Researcher: Which surface of the target, a bacterial bifunctional riboflavin kinase/FMN adenylyltransferase, does this minibinder cover?

Target: MQIFSDTRKLRKKAANPVVTLGNFDGLHLGHQEILRKVRERAKKLGCPSVVYTFEPHPLKVIAPEKSPPLILDPAKKAELVESFGIDYMVVARFTKEFAAKHPREFVEEELLPLGVREVWVGHDFSFGTGRAGTVEYLQALGRELGFSVRVVPAYRKGGEVVSSSRIRRLVAEGSVGKAGMLLAGLSP

Starting binder: MEYFVMTAKELLKLFEKKAKKFPEKYKDVLKHYKKLEKEGMGEDGYYNLASDLAALEYDLEKQ

Modeller: Its third helix lies across the target's Pro58, Leu59, Ile62 and Phe94, between a polar patch around His28 and Asp124 and a helix bearing Lys96. Its second helix meets the target loop from Thr129 to Arg131. All structures and binding effects here are computed predictions, not measurements.

Researcher: The first candidate is Y58V. Binder Tyr58 rests against the target's Lys96, Glu97 and Ala100.

Modeller: It underperforms the starting design in silico. Valine keeps Lys96 and Ala100 but loses Glu97, probably because it is too short.

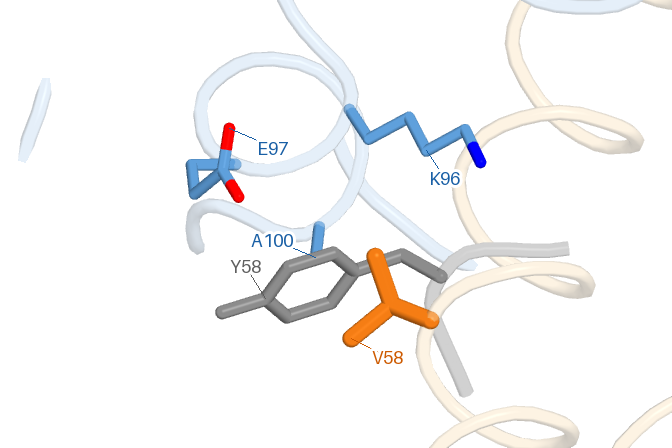
Y58V beside target Lys96, Glu97 and Ala100, with the old side chain gray, the new one orange and target residues blue. Each close-up shows one of several predicted models, with close polar atoms joined by dashes; the discussion ignores those that don't recur across predictions.

Researcher: What about S51F, where the serine touches target Phe94?

Modeller: It is predicted to be tolerated, with no clear gain, so the start remains the current lead. The ring adds contact with target Ala99, perhaps offset by lost packing at target Ser164 and Asp124.

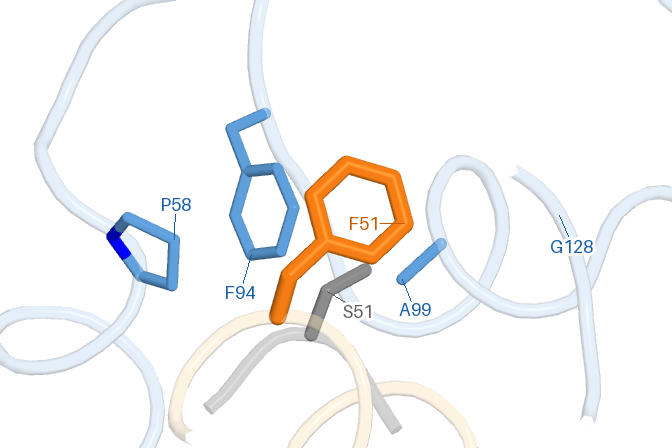
S51F with target Pro58, Phe94, Ala99 and Gly128.

Researcher: And F4N/E43L/S51F? Phe4 grazes target Lys66, Glu43 hydrogen-bonds to target His28, His31 and Ser164, and Ser51 meets Phe94.

Modeller: This outperforms the start in silico and becomes the current lead. The binder shifts: Leu43 meets target Ile71, Phe51 nestles among target Pro58, Phe94, Phe98 and Ala99, and binder Asp44 takes over bonding to His28. Asn4 stays peripheral. Better hydrophobic burial may help, but S51F alone was neutral, so no single mutation earns the credit.

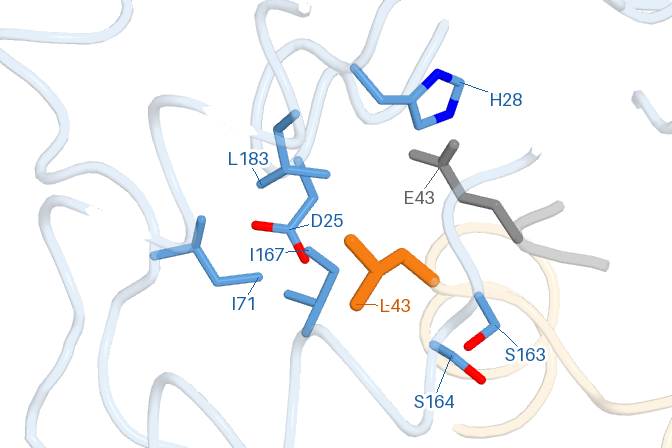
E43L with target Asp25, His28, Ile71, Ser163 and Ser164.

Researcher: Next is V5I/G45S/Y58E. Val5 touches target Pro68, Gly45 has no stable partner, and Tyr58 lies along Lys96, Glu97 and Ala100.

Modeller: The set is predicted to be tolerated but is not carried forward. Ile5 keeps Pro68, and Ser45 brushes target Asp124. Unlike valine, Glu58 preserves the tyrosine's contacts, suggesting that reach matters more there than aromaticity.

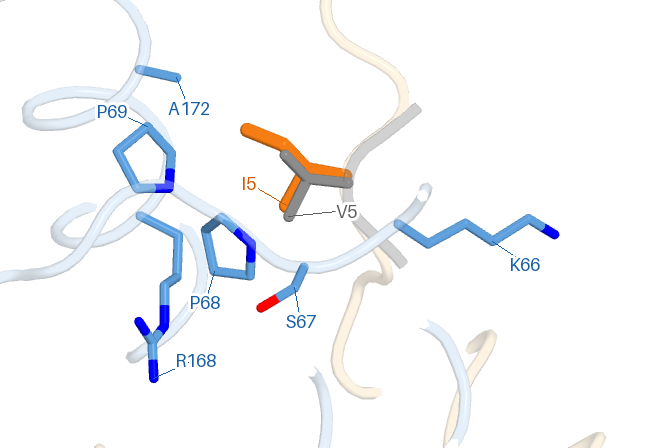
V5I with target Lys66, Pro68 and Pro69.

Researcher: How does N48D/A54L/E61K fare? Asn48 skims target Asn23 and Asp124, Ala54 sits against target Phe94 and Lys96, and Glu61 forms a salt bridge with that lysine.

Modeller: It is predicted to be severely damaging, leaving no reliable binding arrangement. Asp48 could repel Asp124, Lys61 could repel Lys96, and leucine may not fit, but these effects cannot be separated.

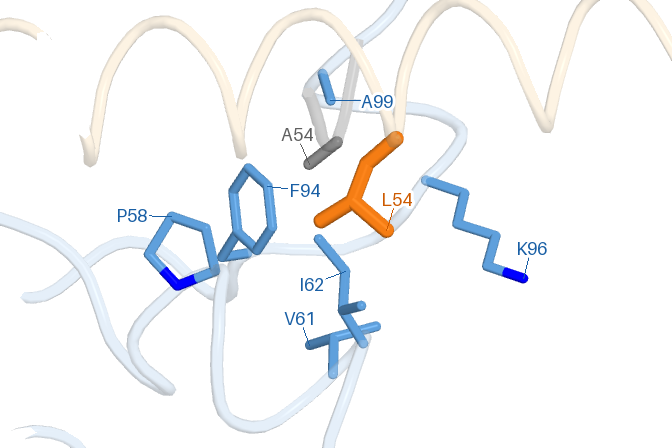
A54L with target Pro58, Ile62, Phe94 and Lys96.

Researcher: What of Y47M? The tyrosine lies against target Asn23, Asp25, His57 and Pro58.

Modeller: The prediction is essentially unchanged, and Tyr47 stays. Methionine keeps those partners and adds target Phe54, while binder Phe51 trades Pro58 for Phe54. A flexible hydrophobic chain apparently fills this space as well as the ring.

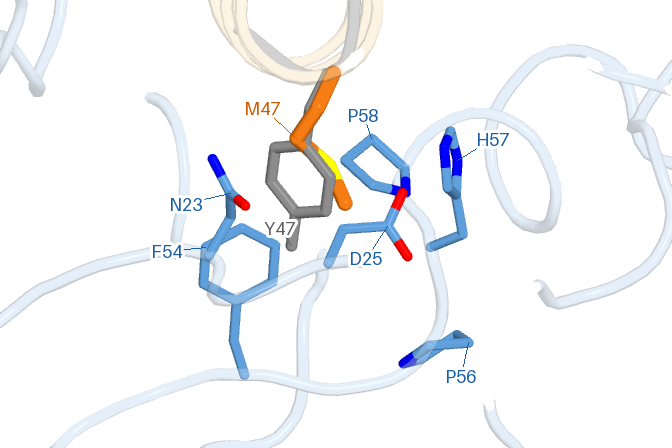
Y47M with target Asn23, Asp25, Phe54, His57 and Pro58.

Researcher: And L11Y, in the first helix, where leucine only brushes target Leu59?

Modeller: That underperforms in silico. Tyrosine packs more fully against Leu59, but binder Lys25 loses target Gly130. The larger ring might disturb the binder's own helix packing, though the contacts don't settle the cause.

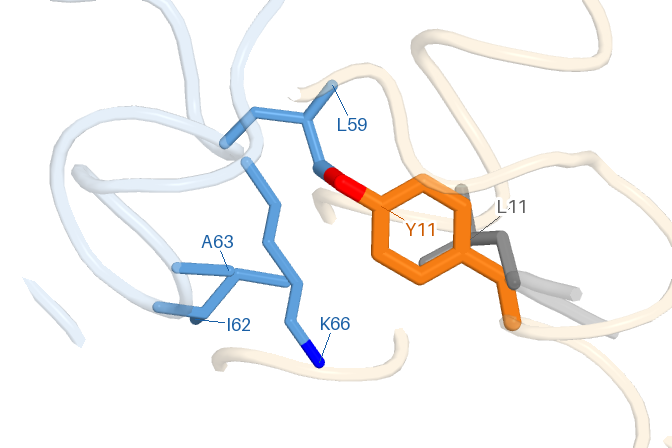
L11Y with target Leu59, Ile62, Ala63 and Lys66.

Researcher: Consider Y33R/G42P/E57D. Tyr33 lightly touches target Arg131, Gly42 lightly touches target Ser164, and Glu57 pairs with target Lys96.

Modeller: Together they are predicted to be highly damaging, and the binder's placement becomes uncertain. Arginine could repel Arg131, proline could strain the turn into the third helix, and aspartate may fall short of Lys96.

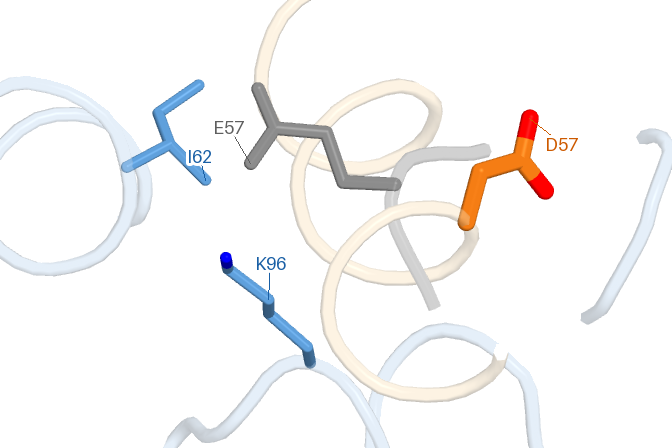
E57D overlaid on the current lead, with target Ile62 and Lys96.

Researcher: What does M6Q do? Met6 packs against target Leu59 and Lys66, with a backbone hydrogen bond to the latter.

Modeller: It is predicted to be tolerated, without displacing the current lead. The binder shifts and Gln6 has no lasting contact. Binder Thr7 and Glu10 engage Lys66 instead, the latter through a salt bridge, which may compensate.

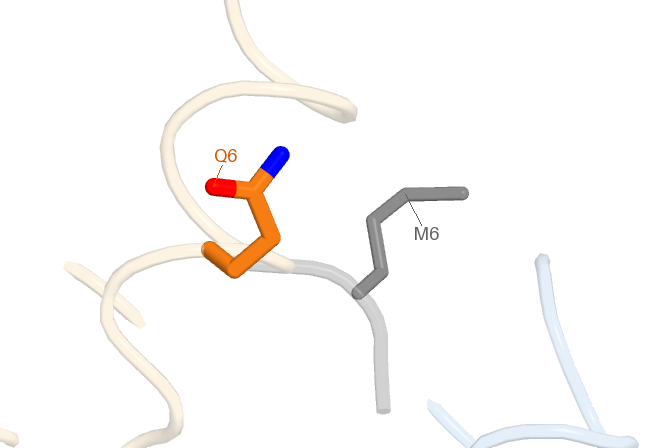
M6Q, with the two binders overlaid.

Researcher: Then N4F/V29M/L43E? Asn4 grazes target Glu65 and Lys66, Val29 touches target Gly130 and Arg131, and Leu43 touches Ile71.

Modeller: This candidate underperforms in silico. Phe4 remains marginal, Met29 loses Arg131, and Glu43 bonds to Ser164 but sits near the like-charged target Asp25. Binder Lys25 also lets go of Thr129 and Gly130. Repulsion and a looser hold on that loop could both contribute.

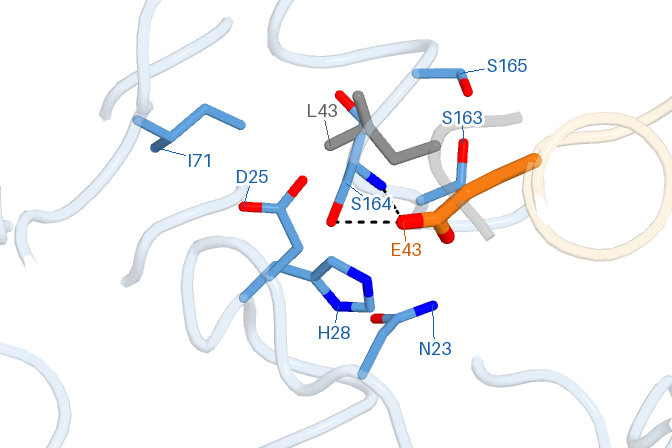
L43E with target Asp25, Ile71, Ser163, Ser164 and Ser165.

Researcher: How about D44N/A54Y/A55V? Asp44 hydrogen-bonds to target Asn23, His28 and His31, though close to the acidic Asp124. Ala54 faces Phe94 and Lys96, and Ala55 faces Ala99 and Ala100.

Modeller: Heavy damage is predicted, with no dependable model of the complex. Enlarging both alanines may push the helix off the target, and asparagine may suit the histidines less well. No mutation is isolated.

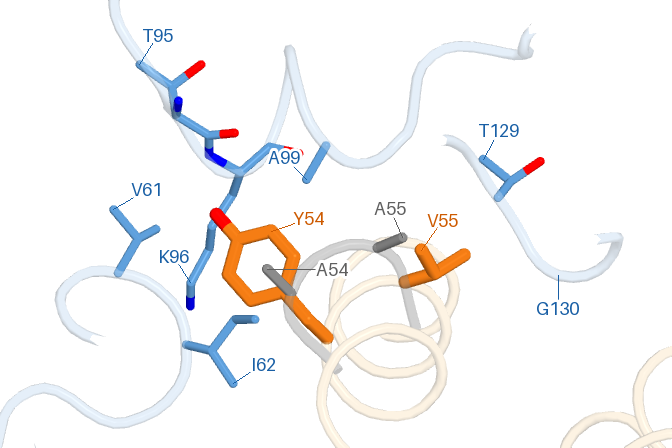
A54Y and A55V with target Ile62, Lys96, Ala99 and Thr129.

Researcher: And D59E, where the aspartate hydrogen-bonds to target Thr129?

Modeller: It is predicted to be advantageous and joins the current lead. Glu59 packs against Thr129 instead, as binder Ala55 now does too. Binder Asn48 gains a hydrogen bond to target Asp124, while binder His32 loses packing with Arg131. The longer side chain may let the helix settle more comfortably.

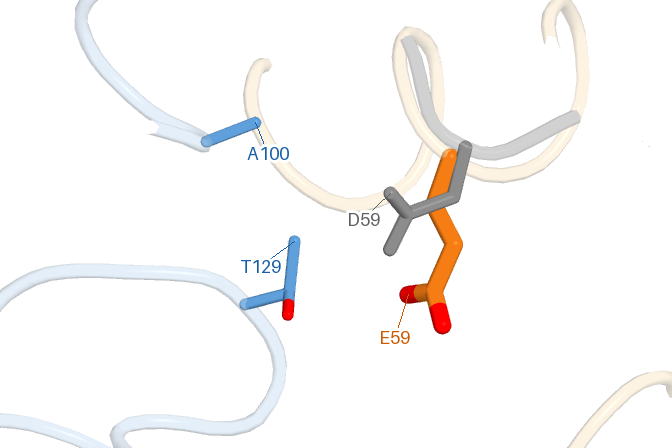
D59E with target Ala100 and Thr129.

Researcher: Next comes N48K/E57R/Y58L. Asn48 bonds to Asp124, Glu57 pairs with Lys96, and Tyr58 covers Lys96, Glu97 and Ala100.

Modeller: It underperforms drastically in silico, with no trustworthy placement. Arg57 would replace attraction to Lys96 with repulsion, a plausible cause, although the other mutations may share the blame.

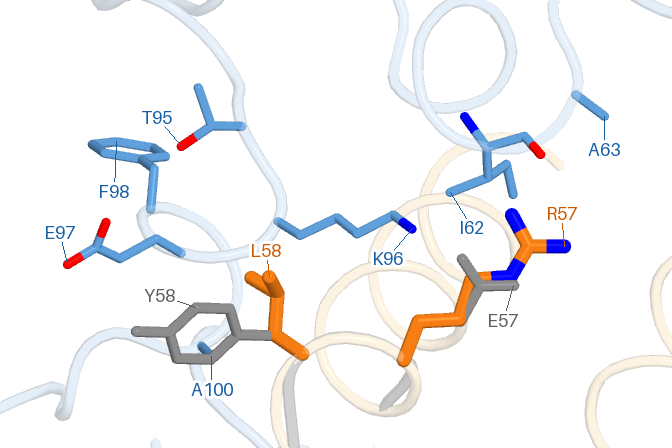
Y58L and E57R overlaid on the current lead, with target Ile62, Lys96, Glu97 and Ala100.

Researcher: What about V5D/H32A/Y47F? Val5 now sits among target Pro68, Leu183 and Ala184, His32 grazes Arg131, and Tyr47 meets Asn23, Asp25, His57 and Pro58.

Modeller: The combination is predicted to be damaging. The binder shifts, Asp5 moves to target Gly174, and Ala32 has no steady partner. Phe47 keeps the tyrosine's contacts and adds Phe54, so I suspect the charge placed on Val5's hydrophobic patch, though it is not tested alone.

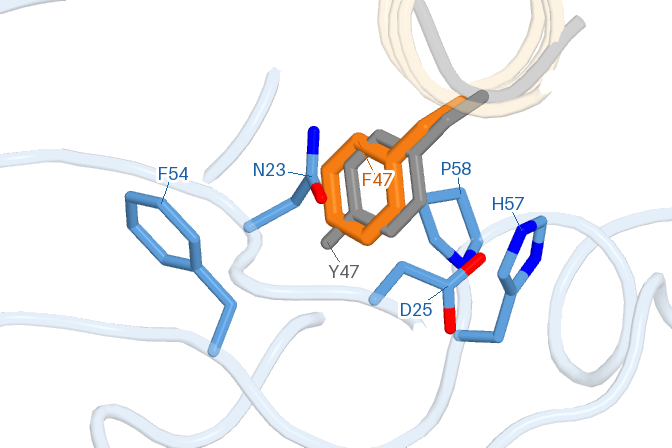
Y47F with target Asn23, Asp25, Phe54, His57 and Pro58.

Researcher: And M6E? Met6 still holds target Leu59 and Lys66.

Modeller: Here the candidate underperforms in silico. As with glutamine, position 6 disengages and binder Thr7 and Glu10 take up Lys66. Binder Tyr3, Asn4 and Val5 also lose packing. Since glutamine was tolerated, the negative charge may be responsible, although the current lead differs between those comparisons.

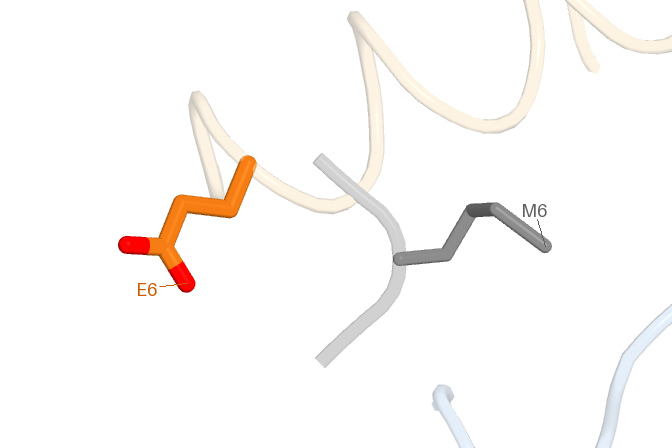
M6E, with the two binders overlaid.

Researcher: What happens with G40E/L43E/Y58E? Gly40 skims target Ser187, Leu43 now touches target Val176, and Tyr58 keeps its usual partners.

Modeller: The predicted damage is large. Glu40 finds no stable partner, Glu43 turns to His28 and His31, and Glu58 sits near the like-charged Glu97. The binder shifts, losing packing on target Leu183 and Ala184. Y58E appeared in a tolerated set, so the other mutations or the accumulated charge seem likelier causes.

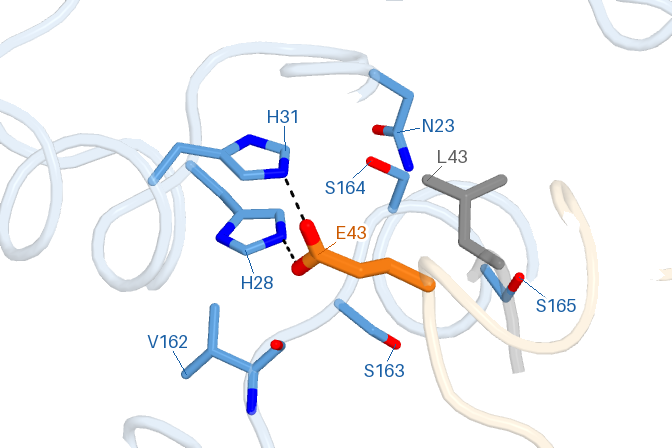
L43E with target His28, His31, Ser163 and Ser164.

Researcher: And K25E? The lysine hydrogen-bonds to target Thr129 and lies against it and Gly130.

Modeller: It is predicted to be damaging. Glu25 loses the loop, and the contacts of binder Asn48 with Asp124 and Ala55 with Thr129 disappear. Glutamate is shorter and cannot donate lysine's hydrogen bond, which probably loosens this edge.

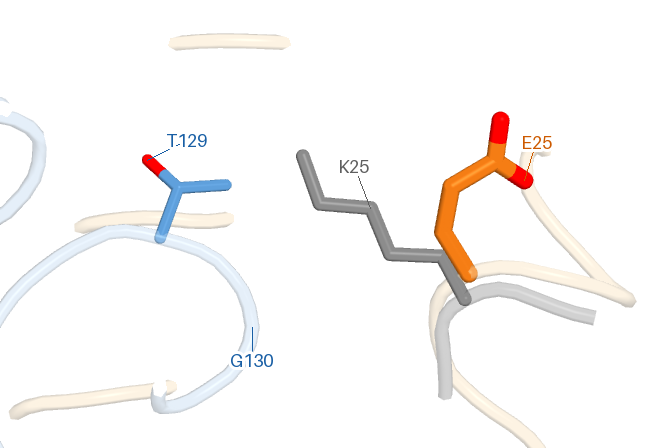
K25E with target Thr129 and Gly130.

Researcher: Which design is best overall?

Modeller: The one carrying F4N/E43L/S51F/D59E, which greatly outperforms the start in silico and has a confidently modelled interface.

Its sequence: MEYNVMTAKELLKLFEKKAKKFPEKYKDVLKHYKKLEKEGMGLDGYYNLAFDLAALEYELEKQ

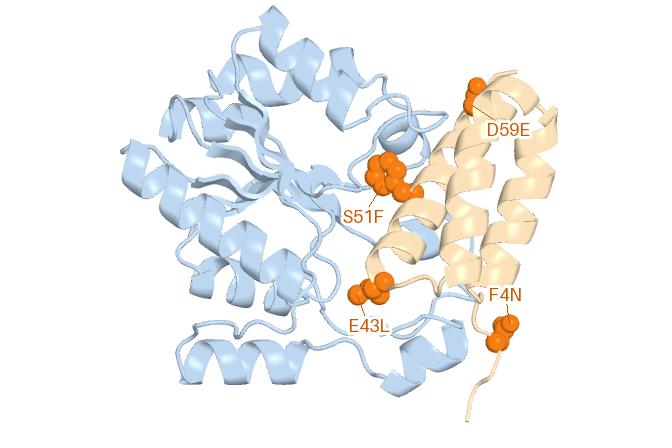
The final complex, with the target pale blue, the binder pale orange and side chains differing from the start as orange spheres.

Researcher: So what does this target want from a binder?

Modeller: The predictions favor a hydrophobic third-helix face over target Pro58, Leu59 and Phe94: binder Tyr46, tyrosine or methionine at 47, and Phe51, accompanied by Leu43. Beside these, they favor small residues at 54 and 55, a far-reaching side chain at 58, and glutamates at 57 and 61 for target Lys96.

Among the polar contacts, the favored design uses Asp44 for target His28 and His31, Asn48 for Asp124, Asp52 for Arg131, and Lys25 and Glu59 for Thr129. Its Val5 and Met6 add hydrophobic contacts around target Pro68 and Leu59.

The predictions disfavor glutamate at 6 or 25, tyrosine at 11 and valine at 58. Less certainly, because these mutations come only in groups, they argue against bulk at 54 and 55, positive charges facing Lys96, and acidic residues at 5 or 43.